Designing an antibody Fv against a KTSC domain-containing protein

Target, a KTSC domain-containing protein from Paracoccaceae: MPEVKSKMFSHVDYENGTLKVTMHGGKVYHHDGVPEATYKSLLASPSVGQFYNGQIKTKHPHRKNT

Starting Fv, with heavy (H:) and light (L:) chains each numbered sequentially: VH: EVQLVESGGGLVQPGGSLRLSCAASGFDIDDASIHWVRKAPGKGLEWVARIIPVIDDTRYADSVKGRFTISADTSKNTAYLQMNSLRAEDTAVYYCSRYQYIGGELGNYWGQGTLVTVSS VL: DIQMTQSPSSLSASVGDRVTITCRASQDISSDLAWYQEKPGKAPKLLIYSADYLASGVPSRFSGSRSGTDFTLTISSLQPEDFATYYCQQYYNDPLTFGQGTKVEIK

All structures here are modeled, and the effects on binding are estimates that no experiment has tested.

1. Should we expect H:Y101H to leave binding intact, or change it? It changes predicted binding for the better and becomes the running best. In CDR-H3, the tyrosine lay against target V4 and V48. Histidine keeps V48, reaches L43 and hydrogen-bonds to the backbone of L43, S45 and P46. A smaller, polar ring probably fits better where the target's helix gives way to a loop.

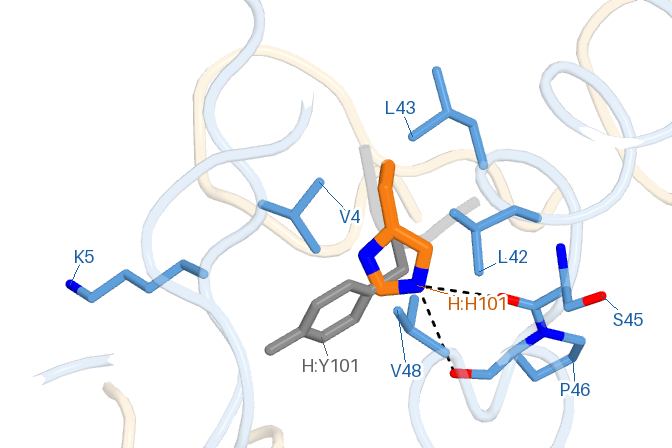
H:Y101H near target L43, S45, P46 and V48, with the old side chain gray, the new one orange and target residues blue. In every panel, a dashed line is a polar contact in that particular model; the discussion ignores those that don't recur across predictions.

2. Does H:I52Y make the Fv bind better? Yes, predicted binding rises sharply, and the replacement is kept. This CDR-H2 isoleucine touched only target S41. Tyrosine also covers A44, S45 and F51 and hydrogen-bonds to S45, so the gain likely comes from a broad ring carrying a well-placed hydroxyl.

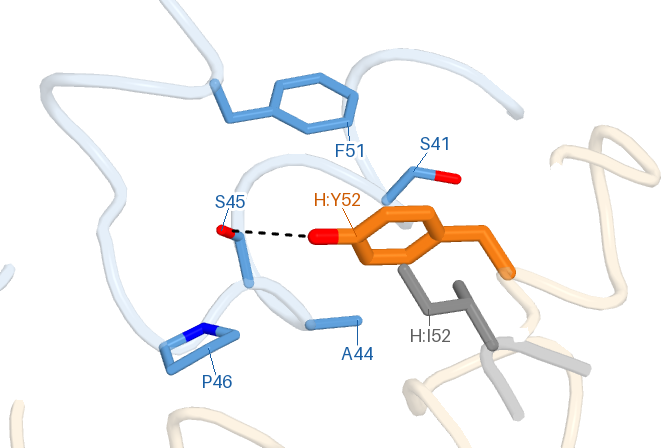
H:I52Y with target S41, A44, S45 and F51.

3. Should H:V54A be considered a gain-of-binding variant? Yes, it gains predicted binding and joins the running best. Both side chains rest on target A37, but now H:I55 reaches F51 and H:D30 forms a salt bridge with K40. Less bulk may let CDR-H2 settle against the helix.

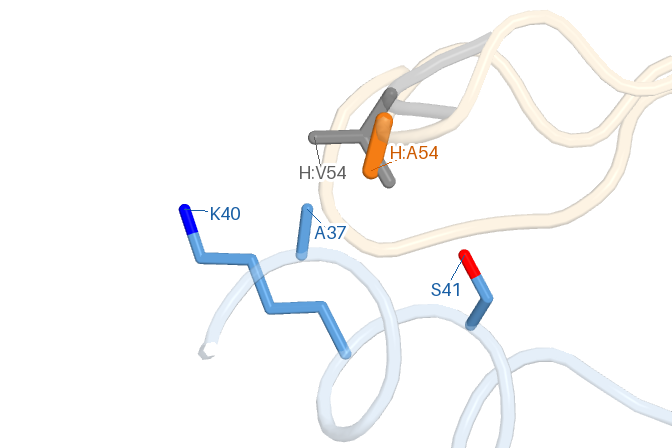
H:V54A with target A37, K40 and S41.

4. In the model, does H:Y99F tighten or loosen the complex? It loosens it greatly and is set aside. Without its hydroxyl, the CDR-H3 ring still lies on target P46. However, H:Y52 loses its contact with A44 and its hydrogen bond to S45, while H:H101 shifts a backbone bond from L43 to S45. The cost may lie in these disturbed neighbors.

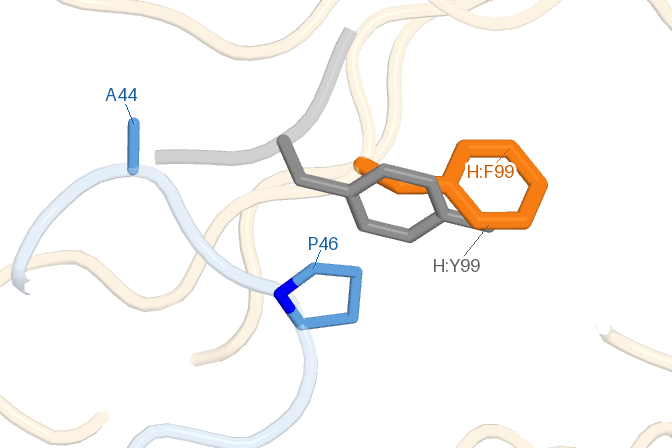
H:Y99F with target A44 and P46.

5. Could H:S33T boost affinity? No, predicted affinity falls steeply, so serine stays. Threonine preserves this CDR-H1 position's hydrogen bond to the backbone of target A44 but no longer nestles against that residue. H:Y52 also loses A44, and H:H101 moves from L43 toward P46. The added methyl probably crowds a tight spot.

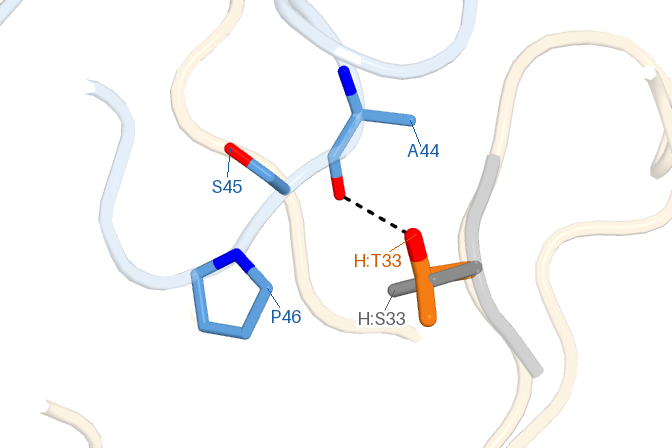
H:S33T with target A44, S45 and P46.

6. Would H:D30Y + H:G104N + L:Y92F preserve binding or alter it? Predicted binding is about the same, and the running best stands. H:Y30 trades the salt bridge with target K40 for simple contact. H:N104 keeps a backbone bond to K5 but only leans on E3, where glycine also bonded. L:F92 holds Q50 as tyrosine did, and H:E105 gains a salt bridge with K5. Gains and losses may cancel.

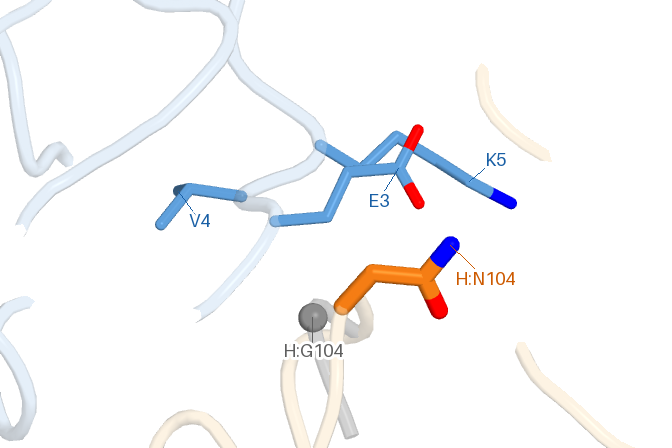
H:G104N with target E3, V4 and K5.

7. Does L:S50D improve binding? No, predicted binding hardly moves, and the variant is not kept. The CDR-L2 serine sat against target K7, whereas aspartate only grazes K5, S6, K7 and P46. Despite the nearby lysines, the new negative charge forms no salt bridge.

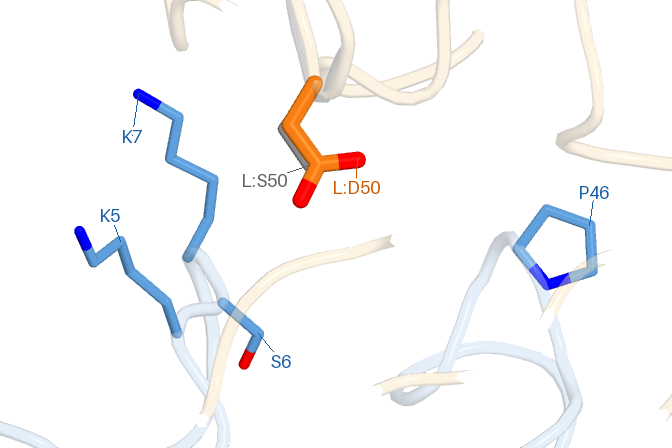
L:S50D with target K5, S6, K7 and P46.

8. Is H:Y52H a gain-of-binding variant? No, it loses much predicted binding, so tyrosine remains. Histidine still touches target S41, A44, S45 and F51, but the hydrogen bond to S45 disappears, as does one from H:D57 to Q55. A ring alone seems insufficient without tyrosine's reach and hydroxyl.

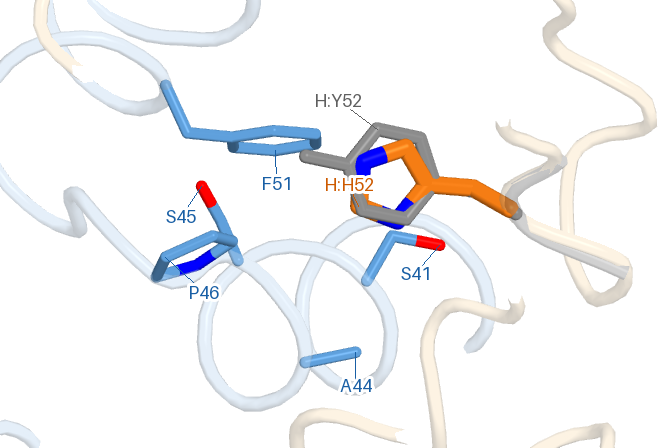
H:Y52H with target S41, A44, S45 and F51.

9. Does H:E105Q tighten or loosen the modeled complex? Neither, and the running best is unchanged. The CDR-H3 glutamate only brushed target K5, and glutamine makes no lasting contact. The charge was apparently contributing little.

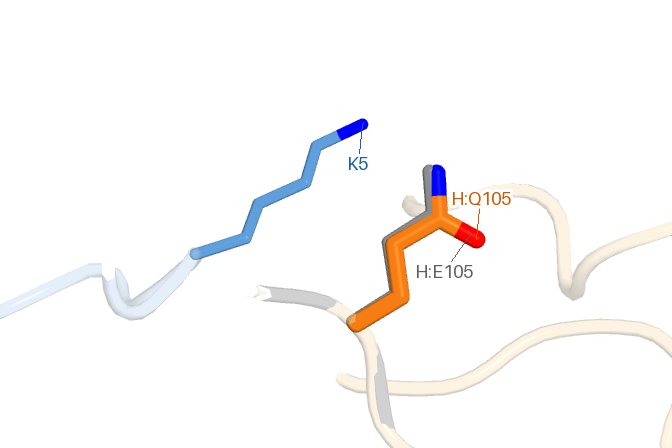
H:E105Q with target K5.

10. Could H:Y99F + H:Q100K + L:Y91L raise affinity? Yes, predicted affinity rises, and all three replacements are carried forward. H:F99 and L:L91 keep nonpolar contact with target P46, though the leucine gives up S47. H:K100, like glutamine, only skims L43 and A44. Hydrogen bonds from H:D57 to Q55 and from H:H101 to S45 are lost, so the contacts do not explain the gain. H:Y99F was costly alone, but here H:Y52 keeps its hold. Context evidently matters, and no single replacement can take the credit.

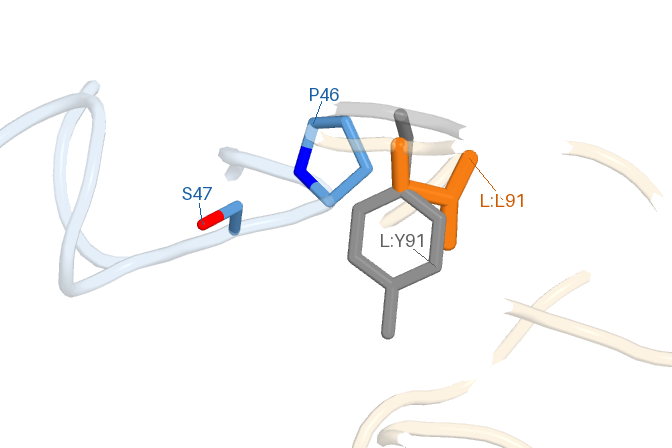
L:Y91L with target P46 and S47.

11. Should we expect H:D31T + H:G104F + L:L91S to leave binding intact? No, predicted binding becomes far worse, and the set is discarded. H:T31 loses the salt bridge with target K40, and H:F104 loses glycine's backbone bond to K5 without finding another steady contact. L:S91 still meets P46, though serine offers less nonpolar surface. Any of these could contribute.

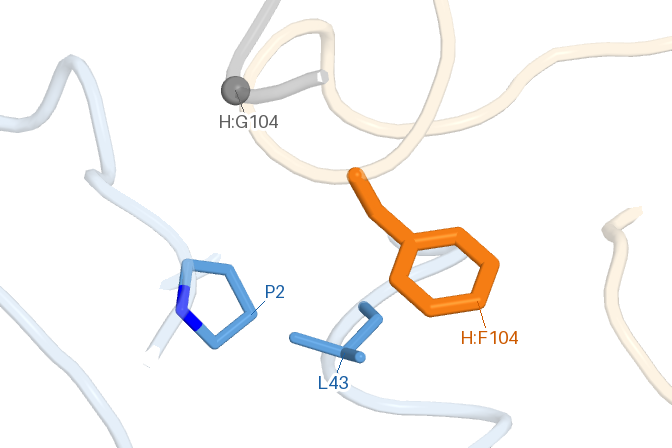
H:G104F with target P2 and L43, the old binder laid onto the new pose.

12. Does H:S33L make the Fv bind better? No, predicted binding drops heavily, and serine is retained. Serine fitted against target A44 and bonded to its backbone. With leucine the model cannot place the Fv reliably, so the new contacts are unknown. Together with the threonine result, this suggests there is little spare room.

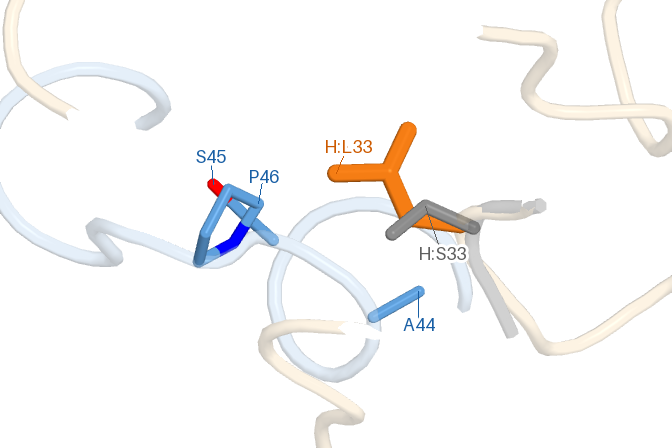
H:S33L with target A44, S45 and P46, the variant laid onto the earlier design's pose.

13. Should H:D30G count as a gain-of-binding variant? No, it is predicted to be neutral and is not adopted. Glycine gives up the salt bridge and scarcely reaches target K40. That bridge seems dispensable, perhaps because H:D31 pairs with the same lysine, and so it is a doubtful explanation for the gain from H:V54A.

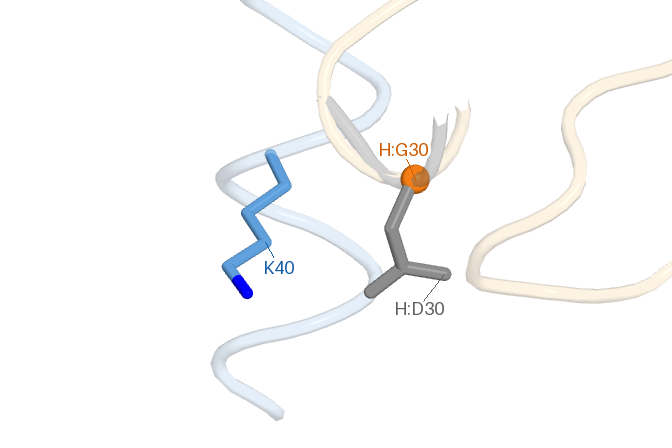
H:D30G with target K40.

14. In the model, does H:Y52T tighten or loosen the complex? It loosens it substantially, and the running best holds. Threonine touches only target S41, giving up A44, S45 and F51. It has a hydroxyl, but is probably too short to deliver it to S45.

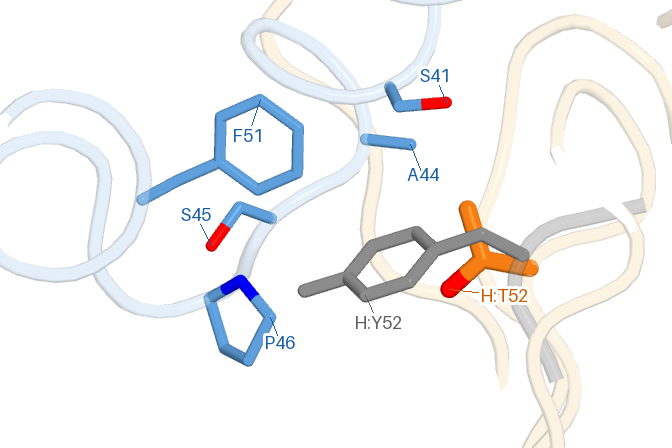
H:Y52T with target S41, A44, S45 and F51.

15. Could L:S31E boost affinity? No, predicted affinity stays level, so serine remains in this CDR-L1 position. Glutamate lies against target K7 as serine did, without forming a salt bridge. L:D52 already pairs with that lysine, which may leave another acid little to add.

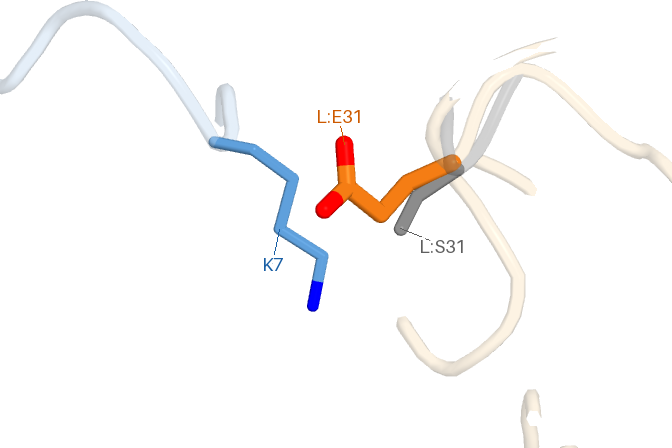
L:S31E with target K7.

16. Would H:I55T + H:G104M + L:S50N preserve binding or change it? They change predicted binding for the worse and are dropped. H:T55 keeps target A37 and gains a hydrogen bond to S41, but loses F51. H:M104 keeps the backbone bond to K5 and adds packing there, while L:N50 slackens the contact with K7. Elsewhere, H:L106 leaves P46 and L:Y53 leaves S6. Lost nonpolar contact may outweigh the gains, though the replacements cannot be judged separately.

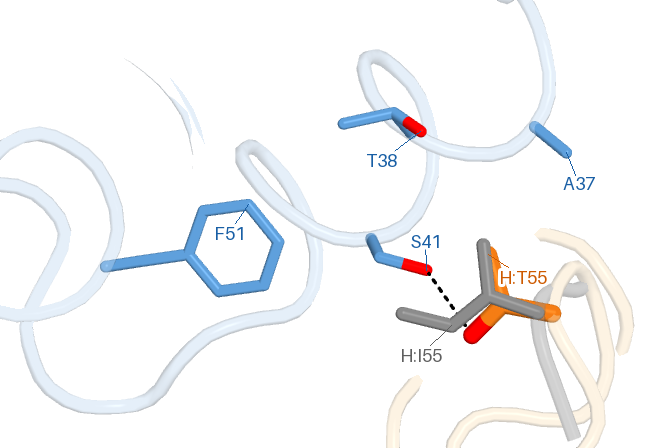
H:I55T with target A37, T38, S41 and F51.

17. Does L:N93H improve binding? No, predicted binding is about the same, and asparagine stays. Its hydrogen bond from CDR-L3 to target Q50 gives way to a glancing contact, and the L:Y92 backbone also releases Q50. Either these bonds matter little, or a regained bond from H:D57 to Q55 compensates.

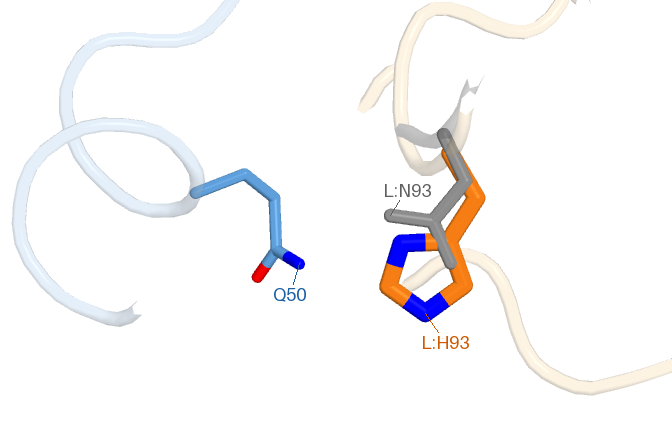
L:N93H with target Q50.

18. Is H:Y52G a gain-of-binding variant? No, the predicted loss is large, and tyrosine is kept. Glycine abandons the contacts with target S41, A44, S45 and F51. H:S33 also loses its bond to A44, and H:A54 leaves A37. New contacts from H:R50 and H:P53 suggest that the interface shifts without recovering what the ring supplied.

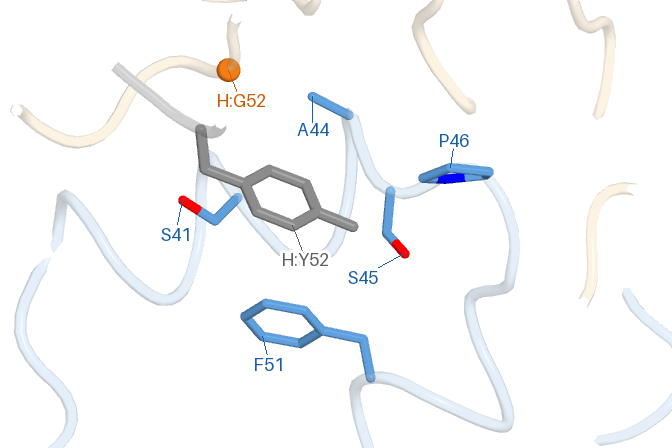
H:Y52G with target S41, A44, S45 and F51.

The best design overall is variant 10, which carries H:I52Y + H:V54A + H:Y99F + H:Q100K + H:Y101H + L:Y91L. It has a confidently modeled interface and is predicted to bind far better than the starting Fv.

Final sequence: VH: EVQLVESGGGLVQPGGSLRLSCAASGFDIDDASIHWVRKAPGKGLEWVARIYPAIDDTRYADSVKGRFTISADTSKNTAYLQMNSLRAEDTAVYYCSRFKHIGGELGNYWGQGTLVTVSS VL: DIQMTQSPSSLSASVGDRVTITCRASQDISSDLAWYQEKPGKAPKLLIYSADYLASGVPSRFSGSRSGTDFTLTISSLQPEDFATYYCQQLYNDPLTFGQGTKVEIK

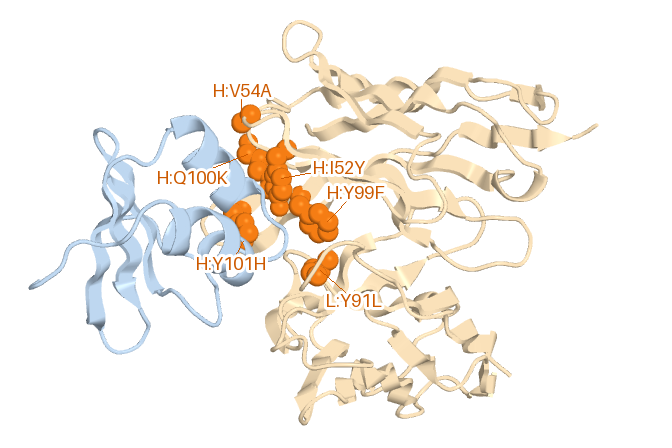
The final complex, with the target pale blue, the binder pale orange and side chains that differ from the start as orange spheres.

The predictions favor a binder that closely fits the target's helix from A37 to A44 and the following loop through P46. The clearest preference is for tyrosine at H:52, covering S41, A44 and F51 and bonding to S45. Around it, they favor a small serine at H:33 for the A44 backbone, alanine at H:54 and histidine at H:101 for the L43 backbone. Nonpolar H:F99, H:L106 and L:L91 surround P46, although phenylalanine at H:99 is supported only alongside H:K100 and L:L91.

With less certainty, because they changed only in groups, the predictions favor keeping aspartate at H:31 for target K40, isoleucine at H:55 for F51, and the backbone bond from H:104 to K5. Extra acids near K7 bring no predicted benefit, and H:30, H:105 and L:93 tolerate the replacements tried. The changes to avoid are enlarging H:S33, shortening H:Y52 and introducing H:Y99F on its own.